The target was an ASCH domain-containing protein from unclassified Methanocorpusculaceae, and the sequence used may represent a single domain. Its site combined a loop near the N-terminus, a short strand with the loop following it, and helical residues. The binder was an 88-residue minibinder. All structures were predicted, and every effect reflects a computed interface score rather than a measurement.

Target sequence: MSKIILPFSQQMQAAIKDGRKCCTSRTHKKGEAGDIFSIDGQLFRITHIIEMYADSVAKELYGAEGFNSPAGFIGWWTANKGKFDPVQVLQVHFFAAVLPVQSVGFVSAAKV

Starting binder sequence: NKKILKQIIEIIDNAIESAKVYNKEVDGEEFVEKLKKFLEEQLEKTEDPEIKKALKQLIELVDSYDPEKLGTVDALLDLKEDVINIFM

Modelled complex:
């Protein structure tokens, strides 16, 4: 478990903070399951990483990637990363918000 | 901003091409110094808060890398993808 830097644009950071985006697909692994990254002080943990064809990501995970449609994901990829190769293997990093340990449940037993 | 992104990509692409042409690595410390100098100059000039945040994110990312490992084509391509994800 490490703290890592996982870069996102402002639009993608907003989608992550809103819970609309819960994965990112990259050509390389950016970390390992259990690694933590931060967006504006909020912590997120990589839960697992799987390999998927890019076309499968577009068809099955466009919503989790923060897009409204497969065409939206493919268009963004083509505009920004170049030719969309549907059989390119991508490293799909799933992640979830980490709640701070300050939750009130931990404190009540210590206050006798 | 497309102009700043194109200039950053050009810096990375030039390093990739140098590494390919000489069948060698580029000097990662020199590359990092060149890239960071450009990023810091742009950070001073730009007034757009979104661009400032993107530049700061990229500077932090570059600072997290071991410079000795950034000289290979694979590492430079990985950085290029990160830059795209920061700005787009």
């Amino acid at each position: 478990m490490s703290k890592i830097i996982l870069p996102f644009s402002q639009q993608m950071q907003a989608a992550i903070k809103d819970g609309r985006k819960c994965c990112t697909s990259r050509t390389h692994k950016k970390g390992e399951a259990g690694d933590i990254f931060s967006i504006d002080g909020q912590l997120f943990r990589i839960t697992h990483i799987i390999e998927m064809y890019a076309d499968s990501v577009a068809k099955e995970l466009y919503g989790a990637e923060g897009f409204n449609s497969p065409a939206g994901f493919i268009g963004w990829w083509t505009a920004n990363k170049g030719k969309f190769d549907p059989v390119q293997v991508l490293q799909v990093h799933f992640f979830a918000a980490v709640l701070p340990v300050q939750s009130v449940g931990f404190v009540s037993a210590a206050k006798v | 901003n497309k102009k700043i992104l194109k200039q950053i990509i050009e810096i990375i692409d030039n390093a990739i091409e140098s590494a390919k042409v000489y069948n060698k690595e580029v000097d990662g410390e020199e590359f990092v110094e060149k890239l960071k100098k450009f990023l810091e100059e742009q950070l001073e000039k730009t007034e757009d808060p979104e661009i400032k945040k993107a530049l700061k994110q990229l500077i932090e990312l570059v600072d997290s890398y071991d410079p000795e490992k950034l000289g290979t084509v694979d590492a430079l391509l990985d950085l290029k993808e990160d830059v795209i994800n920061i700005f787009m």

Binder helices 3 and 5 faced a surface offering nonpolar patches (target Ile5, Pro7, Trp76), basic side chains (Arg26, Lys30, Lys81) and polar groups (including Gln10, Thr27, His28 and Asn80). All substitutions were made in the binder, each round starting from the running best and being compared with it.

## Round 1

Asp82Ile with Met88Lys was predicted to bind far worse, and was discarded. In helix 5, Asp82 had formed salt bridges with target Arg26 and Lys30, while the C-terminal Met88 had rested against target Asn80. The variant could not be placed reliably, so its contacts were unknown. Removing an acid and adding a base plausibly clashed with this positively charged site.

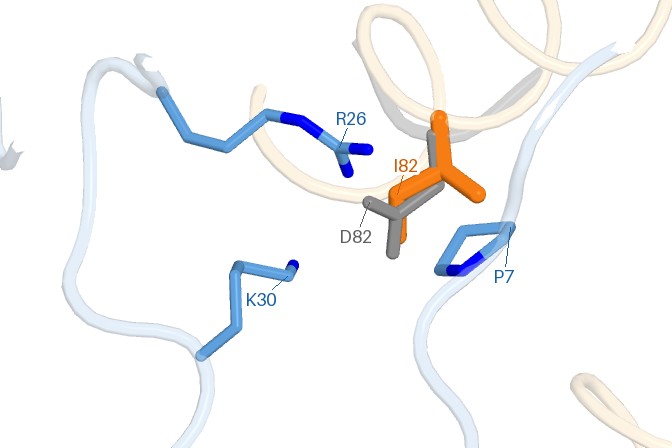
Asp82Ile overlaid on the earlier design's pose near target Pro7, Arg26 and Lys30, with the old side chain gray, the new one orange and target residues blue. These views use one predicted model apiece and draw its polar contacts as dashes; the text follows the consensus of the predictions, so the two can differ.

## Round 2

Combining Glu60Lys and Met88Asn gave a design superior by the score, which became the running best. The contacts did not explain why. Position 60, in helix 3, lay against target Ile5 as before, and Asn88 only grazed the target, losing the backbone hydrogen bond to its Trp76. Elsewhere, binder Asp74 gained a hydrogen bond to target His28, while binder Lys53 lost its links to target Gln13 and Asp40.

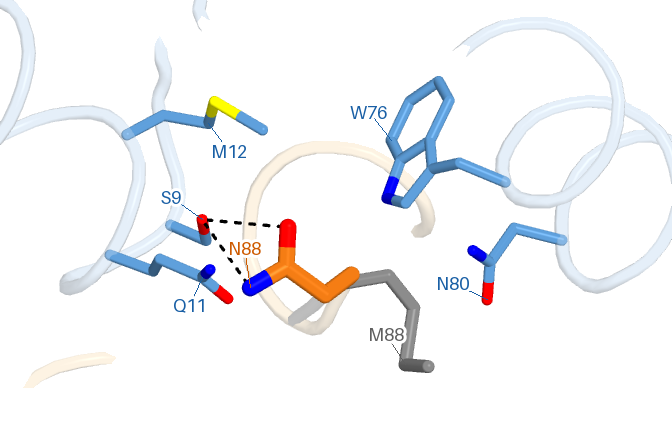
Met88Asn beside target Ser9, Gln11, Trp76 and Asn80.

## Round 3

Ala54Asp and Asn85His were together predicted to bind better, and both were carried forward. Ala54, in helix 3, had made no lasting contact, whereas aspartate hydrogen-bonded to target Gln10. His85, in helix 5, kept the asparagine's hydrogen bonds to target Ser9 and Lys81, added one to Arg26, and extended its packing to Trp76 and Lys81. A ring able both to pack and to hydrogen-bond probably suited this mixed surface, although either substitution could have produced the gain.

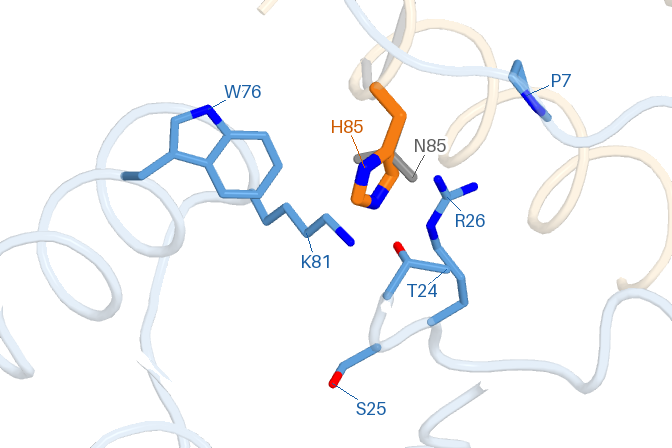
Asn85His among target Pro7, Arg26, Trp76 and Lys81.

## Round 4

With Glu50Ala and Glu81Arg, the design was far inferior by the score and was dropped. Binder Glu50 had made a backbone hydrogen bond to target Gln10, and binder Glu81 had hydrogen-bonded to target Thr27 and paired with target Lys81. No dependable pose emerged. Repulsion between the new arginine and target Arg26 and Lys81 was a likely cause.

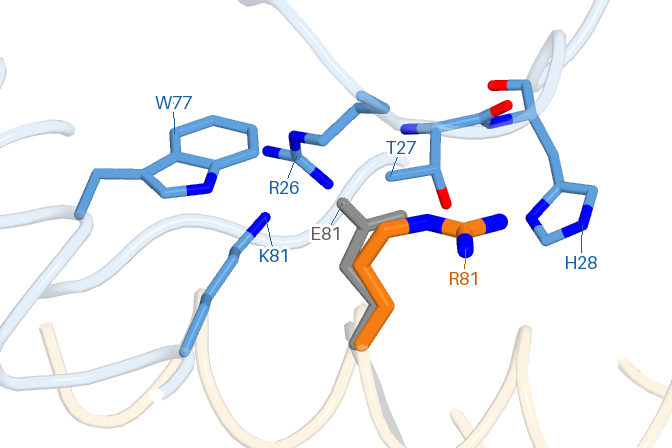
Glu81Arg superimposed on the earlier design's pose, near target Arg26, Thr27 and Lys81.

## Round 5

The variant carrying Asn1Ser, Leu61Val and Glu81Asp was predicted to bind better and replaced the running best. Position 1 stayed clear of the target. Val61, in helix 3, packed against target Pro7 where leucine had met Ile5, and binder Ser64 now reached Ile5. Binder Asp81 retained the salt bridge to target Lys81 but gave up contacts with Arg26 and Thr27. The bond from binder Asp74 to target His28, lost in round 3, returned. Shorter side chains may have let the helices seat better.

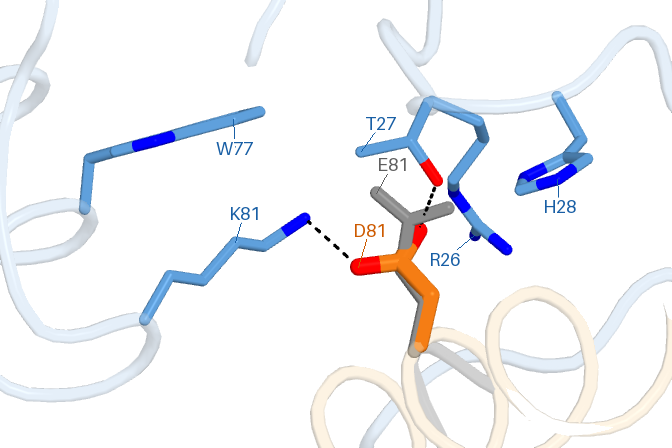
Glu81Asp beside target Arg26, Thr27 and Lys81.

## Round 6

Ile4Val, Glu44Lys and Ile86Thr left the score essentially unchanged and were not retained. Positions 4 and 44, in helices 1 and 2, made no persistent target contact. The smaller, polar Thr86 merely brushed target Pro7, against which isoleucine had packed. New contacts, including a hydrogen bond from binder Tyr65 to target Lys30, may have compensated.

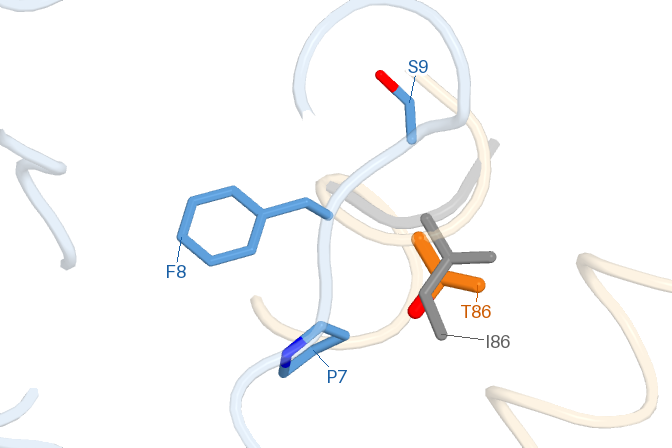
Ile86Thr next to target Pro7, Phe8 and Ser9.

## Round 7

Asp78Phe plus Ile84Val, both in helix 5, proved inferior by the score and was set aside. Val84 packed against target Asn80 and Lys81 as isoleucine had. Phe78 still met target His28 but could not reproduce the salt bridge to Lys30. Binder Asp74 also lost target His28, and binder Asp82 its bridge to target Arg26, suggesting a disrupted polar network.

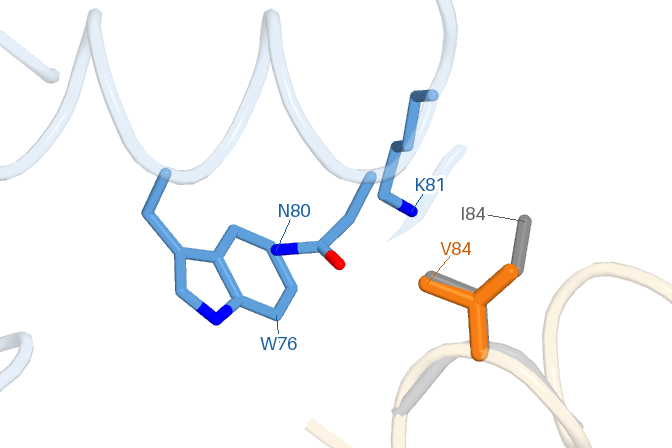
Ile84Val near target Trp76, Asn80 and Lys81.

## Round 8

The design with Glu50Asp, Val61Ala and Ile84Met was predicted to bind worse and was not kept. Asp50 engaged target Gln10 more closely, but Ala61 no longer reached target Pro7, and Met84 made only glancing contact with target Asn80 and Lys81. Binder His85 also stopped packing against that lysine. The loss of packing from two branched side chains probably outweighed the added polar contacts.

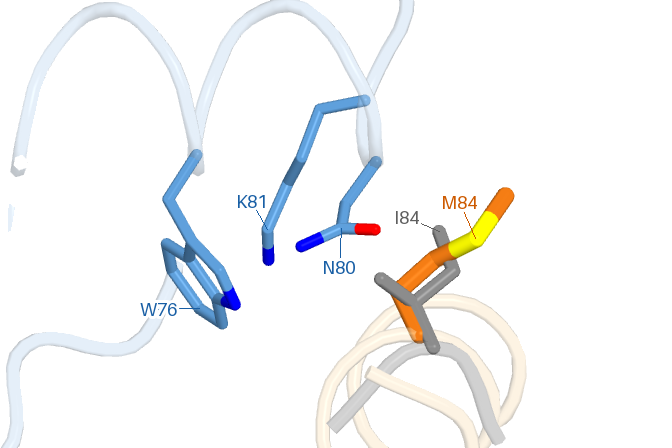
Ile84Met near target Trp76, Asn80 and Lys81.

## Round 9

Gln57Ala with Asp82Glu was predicted to bind far worse, and the running best stood. Gln57, in helix 3, had packed against target Pro7 and hydrogen-bonded to the Phe8 backbone, and alanine did neither. Glu82 preserved both salt bridges, which pointed toward the missing glutamine. However, the longer acid could also have shifted the binder, whose Ser64 and Asp74 lost their contacts.

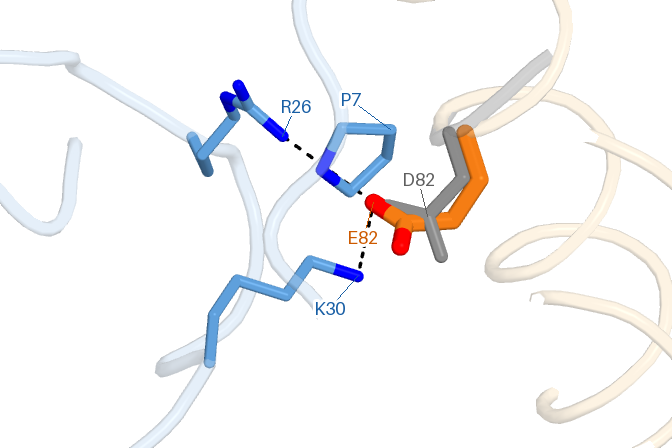
Asp82Glu with target Pro7, Arg26 and Lys30.

## Round 10

Glu30Lys and Glu47Lys were neutral by the score and were not adopted. These binder positions, in helix 2 and a loop, made no stable contact before or after. Charge reversal was apparently tolerated away from the interface.

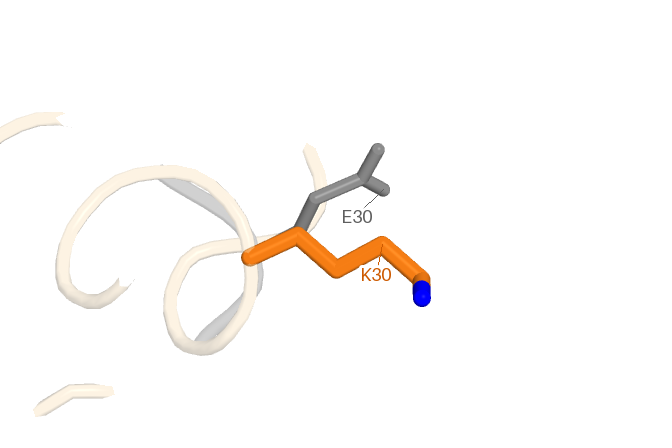
Binder Glu30Lys, with no target residue near enough to be drawn.

## Round 11

Asp82Thr, Ile86Val and Asn88Ser yielded an inferior design by the score, which was discarded. Thr82 offered one hydrogen bond to target Lys30 in place of two salt bridges, while Val86 maintained packing against target Pro7. In the running best, Asn88 had come to hydrogen-bond with target Trp76 and Asn80, and serine only packed against them. Either polar loss could have accounted for the decline.

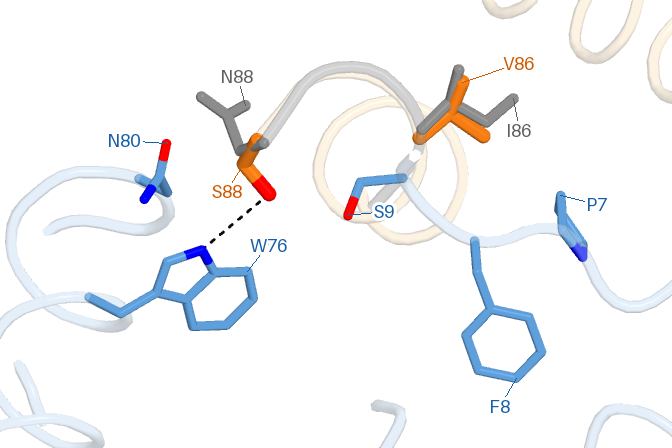
Asn88Ser and Ile86Val near target Pro7, Ser9, Trp76 and Asn80.

## Round 12

Pairing Asp78Phe with Ile86Thr gave a variant predicted to bind worse, and it too was dropped. Thr86 again made only slight contact with target Pro7. As in round 7, the salt bridges to target Lys30 from position 78 and to Arg26 from binder Asp82 disappeared, along with the hydrogen bond to target His28. Since Ile86Thr had been tolerated in round 6, Asp78Phe was the likelier cause.

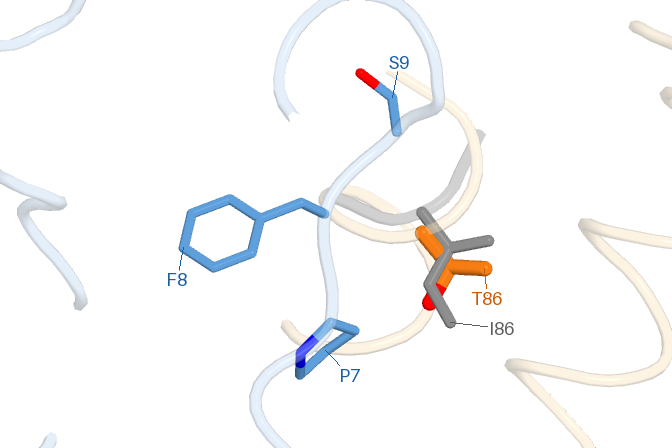
Ile86Thr beside target Pro7, Phe8 and Ser9.

## Round 13

Asp74Ser, Asp82Asn and His85Gln were jointly far inferior by the score and were not carried forward. Ser74 lost the hydrogen bond to target His28, and uncharged Asn82 hydrogen-bonded to target Lys30 without forming salt bridges. Gln85 kept the backbone bond to target Ser9 but lost the hydrogen bonds to Arg26 and Lys81 and the packing against Trp76. Weakening three points along helix 5 probably explained the size of the drop.

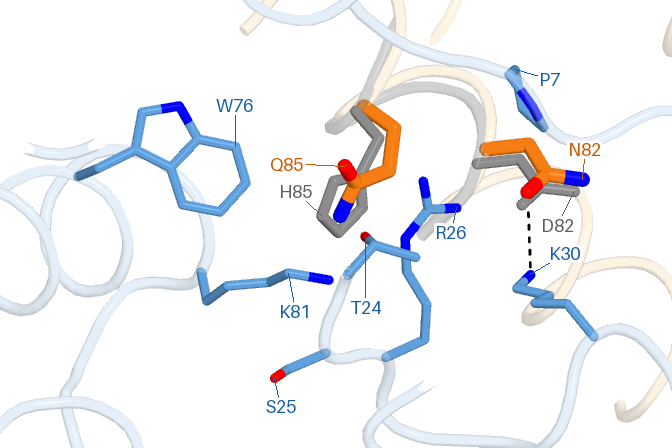
His85Gln and Asp82Asn among target Pro7, Arg26, Lys30, Trp76 and Lys81.

## Round 14

After Val61Ile and Asp74Glu, the design was predicted to bind worse, so neither was retained. Ile61 reached target Ile5 as well as Pro7, but binder Ser64 lost Ile5. Glu74 no longer hydrogen-bonded to target His28, and binder Asp82 lost its bridge to target Arg26. Each side chain had grown by one carbon, perhaps too much for a close fit.

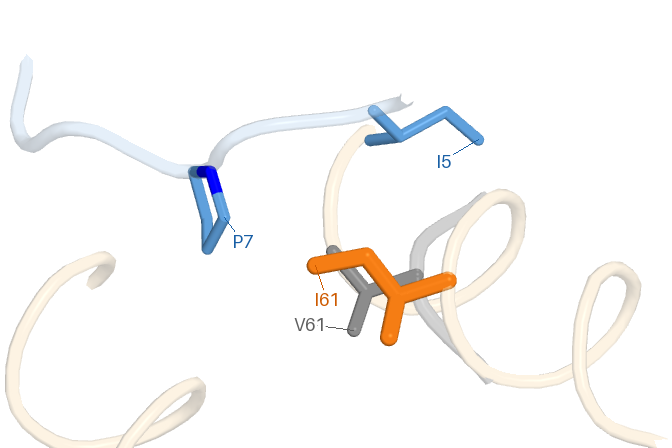
Val61Ile against target Ile5 and Pro7.

## Round 15

Glu10Lys with Leu77Glu was predicted to bind about equally well, leaving the running best in place. Binder position 10, in helix 1, did not engage the target, and position 77, in helix 5, only skimmed target His28 with either side chain. An extra acid without a salt-bridge partner seemed to add little.

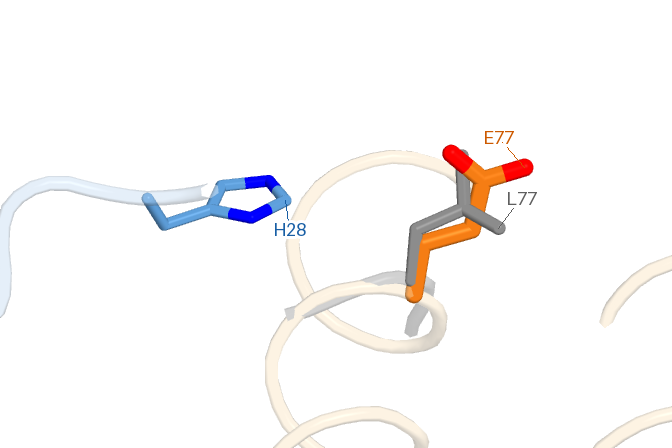
Leu77Glu near target His28.

## Round 16

Lys3Ile and Glu50Ser made no appreciable difference to the score and were not kept. Position 3 remained off the interface. Ser50 hydrogen-bonded to target Gln10, which glutamate had scarcely reached, suggesting that further bonds at this edge were worth little.

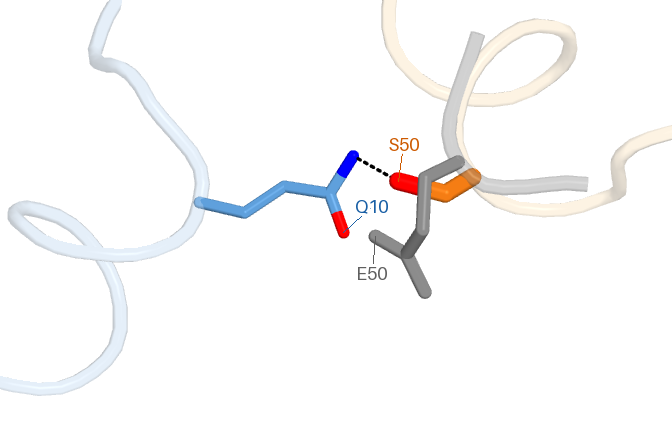
Glu50Ser beside target Gln10.

## Round 17

The combination of Asp54Gln, Ser64Val and His85Phe was inferior by the score and was discarded. Gln54 lost the hydrogen bond to target Gln10, while Val64 packed against target Ile5 as serine had. Phe85 kept the backbone bond to target Ser9 and packed against Met12, Arg26 and Trp76, but its ring could not hydrogen-bond to Arg26 or Lys81. Nonpolar packing apparently did not replace the lost polar contacts.

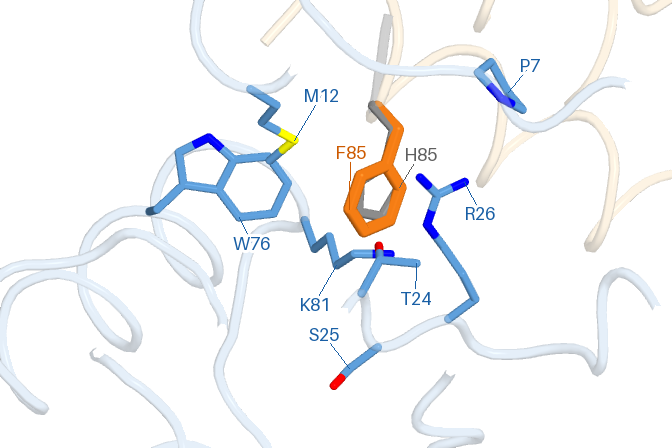
His85Phe among target Pro7, Met12, Arg26, Trp76 and Lys81.

## Final design and site preferences

The overall best design came from round 5 and carried Asn1Ser, Ala54Asp, Glu60Lys, Leu61Val, Glu81Asp, Asn85His and Met88Asn. It was predicted to bind far better than the starting binder, and its interface was modelled with confidence.

Final binder sequence: SKKILKQIIEIIDNAIESAKVYNKEVDGEEFVEKLKKFLEEQLEKTEDPEIKKDLKQLIKVVDSYDPEKLGTVDALLDLKDDVIHIFN

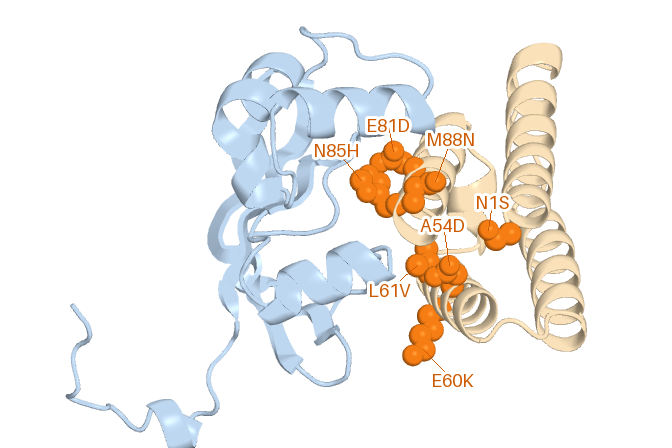
The final complex, with the target pale blue, the binder pale orange and side chains differing from the start shown as orange spheres.

Because substitutions were always tested in groups, preferences at single positions remained inferences. On helix 5, the predictions favored short acids: binder Asp74 facing target His28, Asp78 facing target Lys30, Asp81 facing target Lys81, and Asp82 bridging target Arg26 and Lys30. They also favored histidine at 85 for combined packing and hydrogen bonding, isoleucine at 84 against target Asn80 and Lys81, and asparagine at 88 beside target Trp76 and Asn80. Binder Ile86 covered target Pro7, although threonine was tolerated there in one variant.

On helix 3, the favored residues were Asp54 bonding to target Gln10, Gln57 reaching the target's Phe8 backbone, and a mid-sized branched side chain, Val61, against target Pro7. The predictions argued against neutralizing or lengthening the acids at 74, 78, 81 and 82, placing positive charge opposite the basic patch, replacing His85, or trimming positions 57 and 61 to alanine.